# Side-chain swaps in a nanobody against a plant PABC domain

The nanobody covered a mostly helical surface on a PABC domain-containing protein from flowering plants (Mesangiospermae). Glycines and nonpolar residues lay there among charged ones, beside a short loop. All structures and binding effects described here were inferred by computation, and none was measured.

Target sequence: MDNNNMPLPIGALASNLANTSPEQQRTMLGENLYPLVEKLEVESAAKVTGILLEMDQTEVLHLLASPEALEAKVAEAIDVLRSVAVGGAAEQLASLNLS

Starting nanobody: EVQLVESGGGLVQPGGSLRLSCAASGFAFRFSDLSWVRQAPGKGLEWVATIKAERGKTDYVDSVKGRFTISRDNAKKSLYLQMNSLRAEDTAVYYCAKESYVSDDIDSRGQGTLVTVSS

In silico complex, binder last:
């Protein structure tokens, strides 16, 4: 039962996830995360959101429910992105094993 | 499971055009940076073009600028490469690729589609 004018509460989101494929679940979680991430990081919001979506679904739901947790995790993701952008070939080679 | 399936390759004369397509599944396509890479016979992989998830920003290797256009359709989870003014040196297997979120490295690619440019 959606209100077209409002973001879904966490309970409604969890209910919608139960009836979707894993790919659709990841997409739904991403669409809810993205505007929150964008408030914290305008330039790399899509990339940061992609990083956060690699975590377990339970952890992602926690981020959606906790602004402090989200801010901390976004800061971590930004630090990783900056490290790769500045780092040389050795750091890029190390990151190959993570994804 | 990440899947990337390329199509649209074939034989074309110099100066001709082809449009490559890539159907993607198994990942959050909307939030992924995507690339075309190619491998000419007997050579290593060459990066061709990237389209970013953020605002659809594009970048190209110099040798294809002005001739190739990368695009994406997030609703169809599809990536495209429009290739115009084709040259013999464009002959290669073209791969659709998903970039790592944390680097510019490729973390997944398809099986490829062969483009042959020959008279």

Numbering is sequential along each chain and follows no antibody scheme. At the start, the binder's CDR1 lay across the target from Glu23 to Leu53, CDR2 reached target Tyr34 and Ala46, and CDR3 rested around target Ile51. Each mutant was made from the best design so far and compared with it, and only improvements were carried forward.

1. E54P in CDR2 with D105N in CDR3 gave a large predicted loss. Binder Glu54 had hydrogen-bonded to target Tyr34 and the Ala46 backbone, while binder Asp105 had only grazed the target. The mutant could not be placed reliably. Proline cannot make those side-chain bonds, a plausible cause, although neither swap was tested alone.

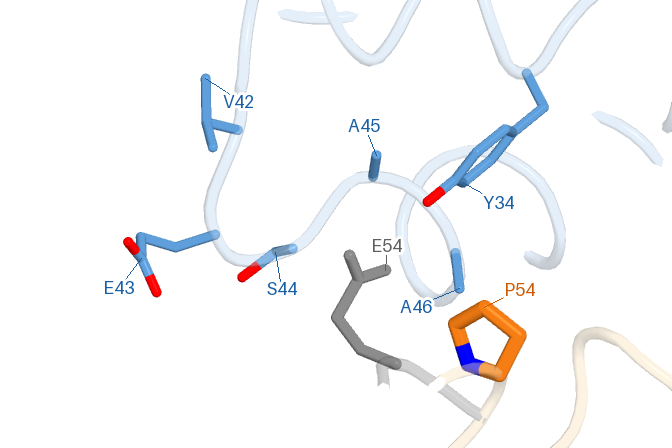
E54P laid onto the earlier design's pose, with the old side chain gray, the new one orange and target residues, including Tyr34 and Ala46, blue. These views use one predicted model apiece and draw its polar contacts as dashes; some don't hold up in repeat predictions, and the text doesn't count them.

2. With R30Y in CDR1, the modelled interface deteriorated sharply. Binder Arg30 had merely brushed target Glu31, Tyr34 and Ala46, yet no convincing binding arrangement survived. Such light contacts did not explain so large an effect.

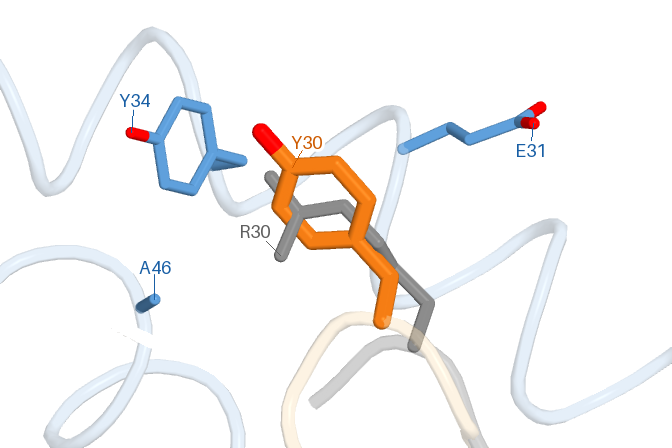
R30Y beside target Glu31, Tyr34 and Ala46.

3. F27S in CDR1 and Y101F in CDR3 made the nanobody much less likely to bind, by the model. Binder Phe27 had scarcely met target Glu23, whereas binder Tyr101 had lain against target Gly50, Ile51 and Glu54. The mutant's position was uncertain. Removing the Phe27 ring may have unsettled CDR1, but the lost tyrosine hydroxyl could also have mattered.

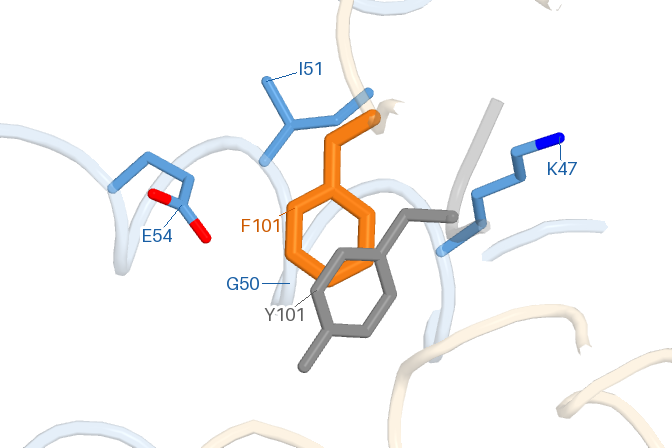
Y101F with target Lys47, Gly50, Ile51 and Glu54.

4. The CDR3 swaps S100Q and D105I produced a predicted loss. Binder Gln100 came lightly against target Lys47, where serine had made no lasting contact, and binder Ile105 gave up aspartate's faint touch on target Gln92 and Leu96. These marginal changes offered no clear cause.

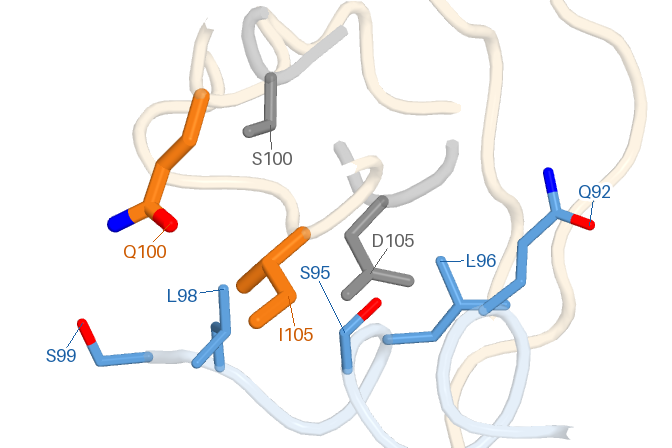
D105I and S100Q, with target residues including Gln92 and Leu96.

5. F31H in CDR1 brought a large predicted loss. Binder Phe31 had nestled among target Gly30, Glu31, Tyr34, Ala46, Thr49 and Leu53, and the histidine mutant found no dependable placement. A smaller, more polar ring probably suited this largely nonpolar patch poorly.

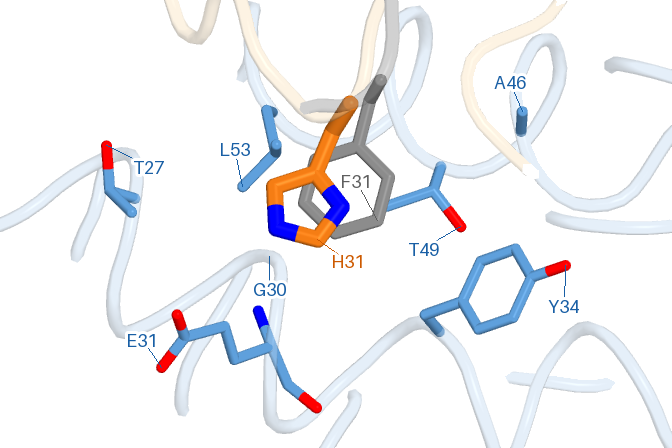
F31H among target Gly30, Tyr34, Ala46, Thr49 and Leu53.

6. K57L in CDR2 with V102I in CDR3 left predicted binding about the same. Binder position 57 stayed off the target, and binder Ile102 met target Ile51 and Val80 as valine had. Target Lys47 exchanged its salt bridge to binder Asp33 for one to Asp104, perhaps an even trade. Neither swap was kept.

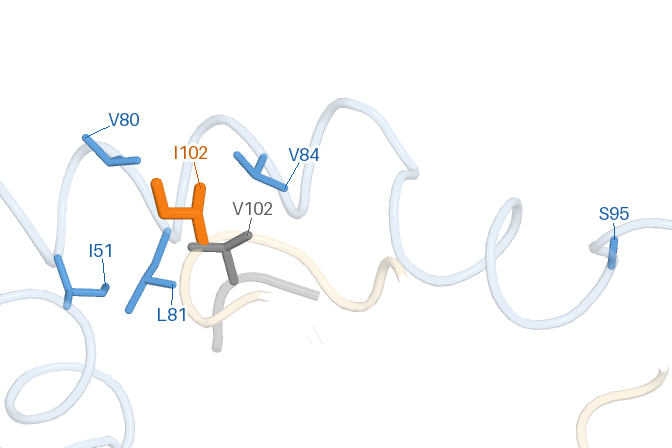
V102I near target Ile51, Val80, Leu81 and Val84.

7. After R30L and D33F in CDR1, the modelled interface deteriorated greatly. The swaps removed binder Arg30's glancing contacts and binder Asp33's salt bridge to target Lys47, and no trustworthy complex emerged. The lost charge pair was a likely contributor, but replacing Arg30 had already proved costly by itself.

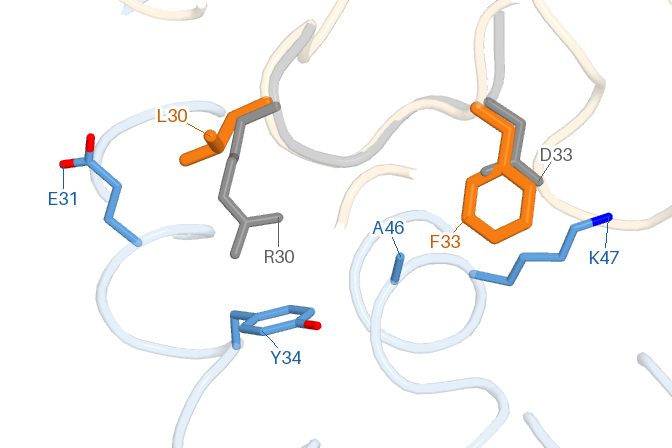
D33F and R30L with target Glu31, Tyr34, Ala46 and Lys47.

8. D33I alone made binding far less likely, by the model. Isoleucine could not reproduce binder Asp33's salt bridge, and the nanobody had no well-defined position. This suggested that target Lys47 was poorly served by a nonpolar neighbor in place of an acidic one.

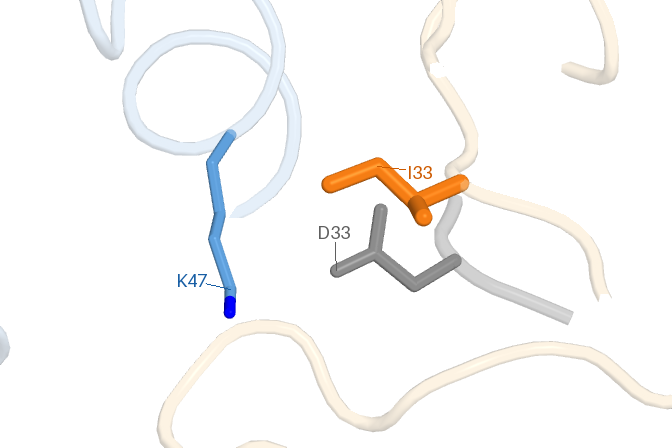
D33I next to target Lys47.

9. Y101L and V102I in CDR3 yielded no appreciable predicted change and were set aside. Binder Leu101 still leaned on target Gly50 and Glu54, and binder Ile102 on target Val80, though both lost their packing with target Ile51. An aromatic ring at binder position 101 therefore seemed dispensable.

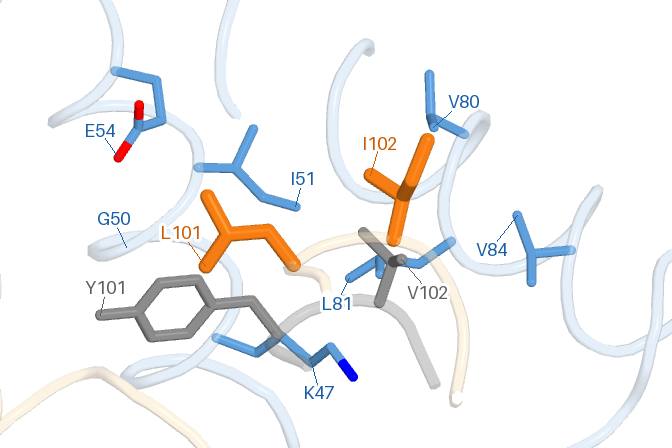
Y101L and V102I with target Gly50, Ile51, Glu54 and Val80.

10. S32Y in CDR1 with Y101N in CDR3 gave a predicted gain. Binder Ser32 had made no persistent contact, but the longer tyrosine hydrogen-bonded to target Glu54. Binder Asn101 traded the old ring's packing for contact with target Lys47 and a hydrogen bond to its backbone. Binder Lys52 also ceased to crowd that like-charged lysine, while framework Lys77 lost its packing against target Glu23. The new hydrogen bonds may have helped, though the credit could not be divided. Both swaps entered the best design so far.

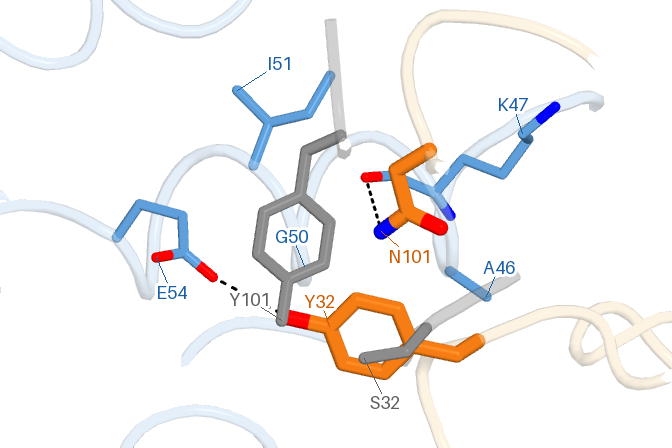
Y101N and S32Y with target Lys47, Gly50, Ile51 and Glu54.

11. E54Y in CDR2 caused a large predicted loss. Binder Glu54 had sat against target Ala46 and hydrogen-bonded to its backbone, whereas tyrosine only skimmed target Tyr34 and Ala46. The bulky, neutral ring apparently could not stand in for a carboxylate.

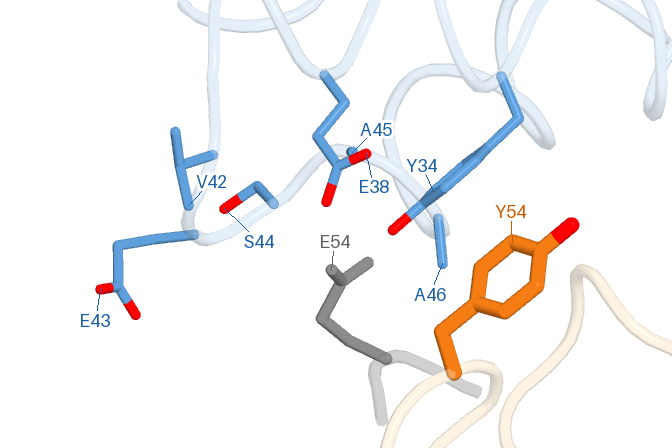
E54Y near target Tyr34, Ser44 and Ala46.

12. With A28E and R30M in CDR1, the modelled interface deteriorated. Binder Glu28 kept alanine's contact with target Arg26 and exchanged Thr27 for Leu53, while binder Met30 settled against target Tyr34. Binder Asp33 and Glu54 gained contacts with target Lys47, but binder Phe31 lost target Glu31. Removing a positive charge and adding a negative one near the target's glutamates may have outweighed the added contacts.

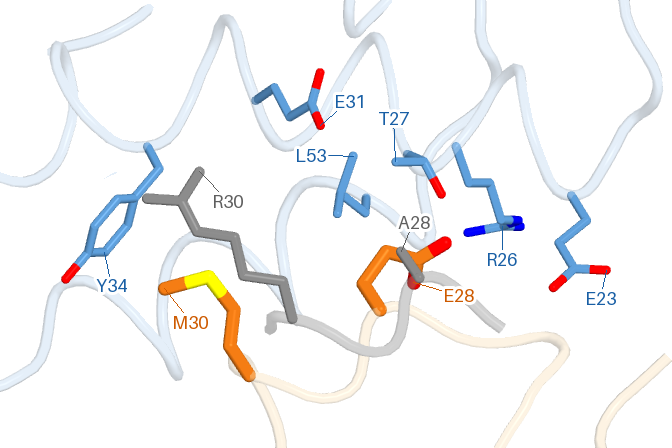
A28E and R30M with target Arg26, Thr27, Glu31, Tyr34 and Leu53.

13. V102I and S103T in CDR3 made the nanobody more likely to bind, by the model. Binder Ile102 rested on target Ile51 as valine had, and binder Thr103 brushed target Val84 and Gln92, where serine had held no contact. Binder Asp104 gained a salt bridge to target Lys47, so the benefit may have come indirectly from a shift in the loop. Both swaps were carried forward.

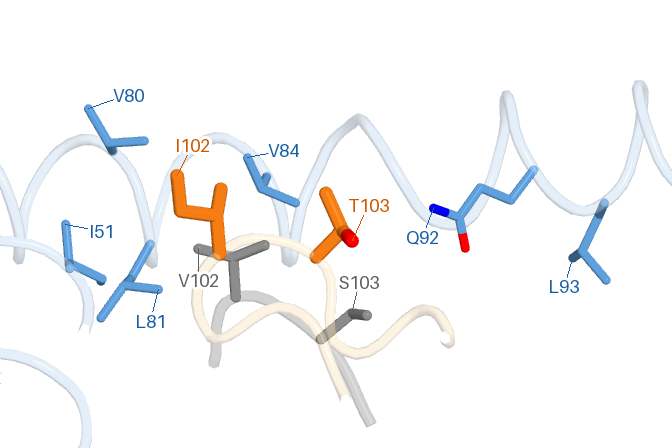
V102I and S103T with target Ile51, Val80, Val84 and Gln92.

14. E54Q in CDR2 and N101Q in CDR3 led to a steep predicted loss. Binder Gln54 kept the hydrogen bond to the target's Ala46 backbone and added one to the Val42 backbone, but lost that to Tyr34. Binder Gln101 still bonded to the target's Lys47 backbone but moved onto Gly50, where binder Tyr32 lost both packing and a backbone hydrogen bond. Either the missing charge or displacement of Tyr32 could have been responsible.

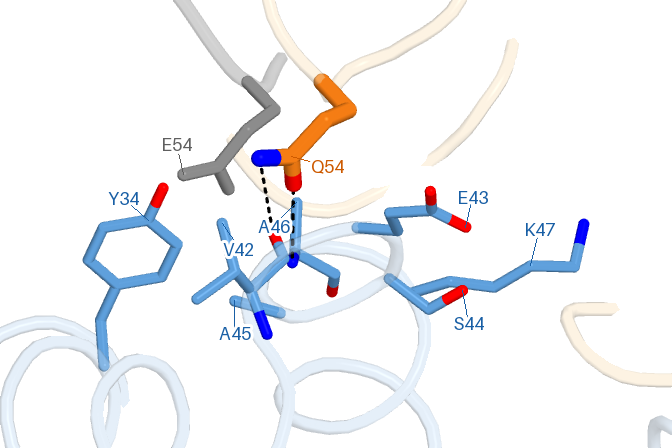
E54Q with target Tyr34, Val42, Glu43 and Ala46.

15. N101E in CDR3 made the modelled interface deteriorate severely. Binder Glu101 formed a salt bridge with target Lys47 and added contact with Gly50. It hydrogen-bonded to that lysine through its own backbone, whereas asparagine had bonded to the lysine's backbone. With binder Asp33 and Asp104 already nearby, another acid may have crowded in too much negative charge.

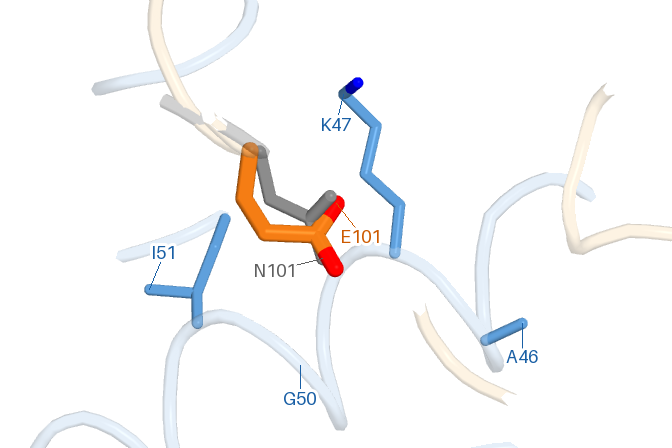
N101E beside target Ala46, Lys47, Gly50 and Ile51.

16. With E54D in CDR2, the modelled interface improved. Binder Glu54 had hydrogen-bonded to target Tyr34 and the Ala46 backbone. Aspartate let go of Tyr34, tucked against target Ser44 and Ala46, and bonded to the backbone of Ala45, Ala46 and Lys47. The first turn of a helix exposes backbone NH groups, and the shorter acid probably capped them better. This mutant became the best design so far.

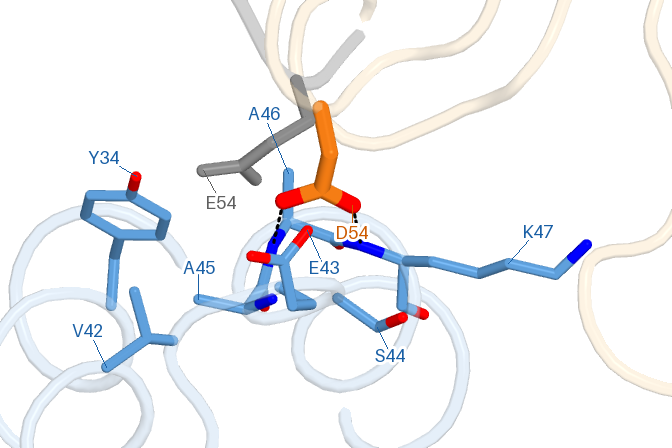
E54D with target Tyr34, Ser44, Ala45, Ala46 and Lys47.

17. R30N and F31M in CDR1 left the nanobody much less likely to bind, by the model. Binder position 30 remained peripheral. Binder Met31 lacked phenylalanine's contacts with target Glu31 and Leu53, and binder Ala28 slipped off target Thr27. A flexible chain may have filled the patch less well than a ring, though losing the arginine could also have contributed.

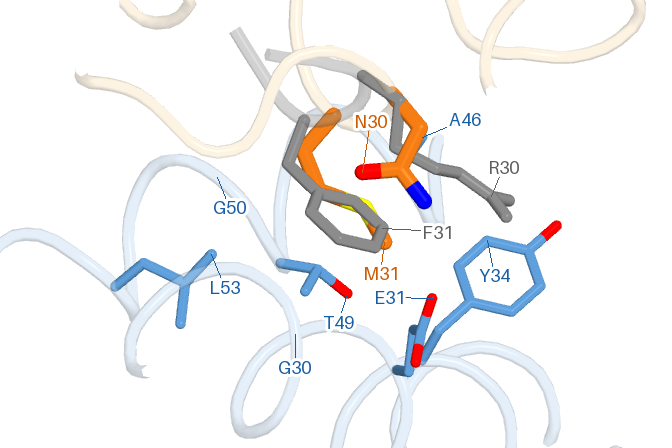
F31M and R30N with target Gly30, Glu31, Tyr34, Ala46 and Leu53.

18. F27H in CDR1 with R55L in CDR2 resulted in a large predicted loss. Binder His27, unlike phenylalanine, pressed against target Arg26 and hydrogen-bonded to it, while binder position 55 remained at the fringe near target Glu43. However, binder Ala28 lost target Arg26 and Thr27, and binder Tyr32 lost its bond to the target's Gly50 backbone. The new contact may have come at the cost of CDR1's wider fit.

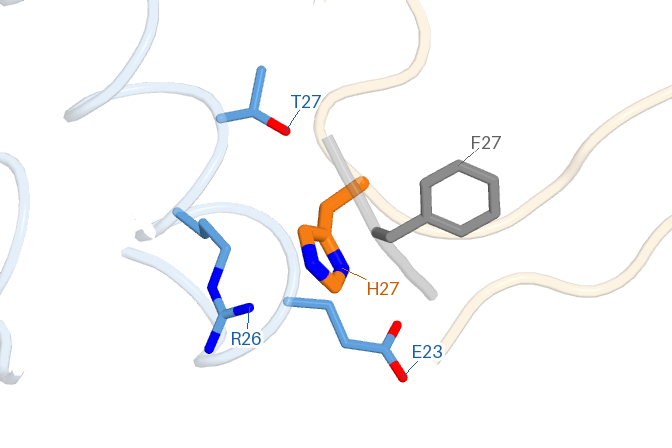
F27H beside target Glu23, Arg26 and Thr27.

The best design overall was mutant 16, which carried S32Y, E54D, Y101N, V102I and S103T. It showed a large predicted gain over the start, and its interface was modelled with confidence.

Final nanobody: EVQLVESGGGLVQPGGSLRLSCAASGFAFRFYDLSWVRQAPGKGLEWVATIKADRGKTDYVDSVKGRFTISRDNAKKSLYLQMNSLRAEDTAVYYCAKESNITDDIDSRGQGTLVTVSS

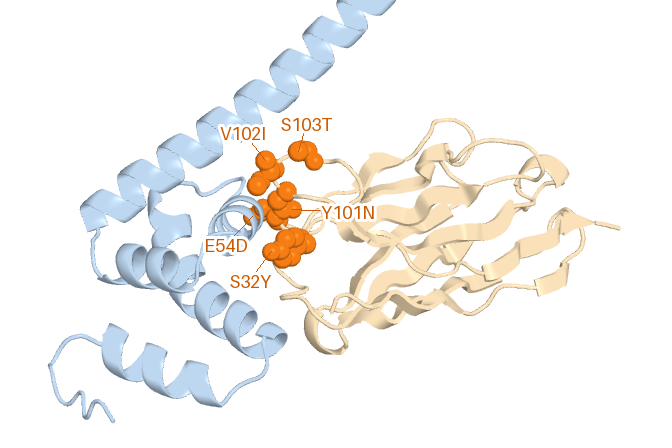
The final complex, with the target pale blue, the binder pale orange and side chains that differ from the start as orange spheres.

Against this target, the predictions favored a binder with phenylalanine at 31 on the patch around target Tyr34 and Leu53, and a branched nonpolar residue at 102 on target Ile51. They favored aspartates at binder positions 33 and 104 to pair with target Lys47, and a short acid at 54 for the backbone of target Ala45 to Lys47. Binder Tyr32 and Asn101, favored as a pair, supplied hydrogen bonds to target Glu54 and the Gly50 and Lys47 backbones. At the edge, binder Gly26 and Lys77 held target Glu23, and the small Ala28 lay against target Arg26 and Thr27.

The predictions disfavored histidine at binder position 31, nonpolar residues at 33, a bulky ring at 54 and an extra acid at 101. They also argued for keeping binder Arg30 and, less certainly, Phe27, since every mutant that replaced either fared worse despite how lightly both touched the target.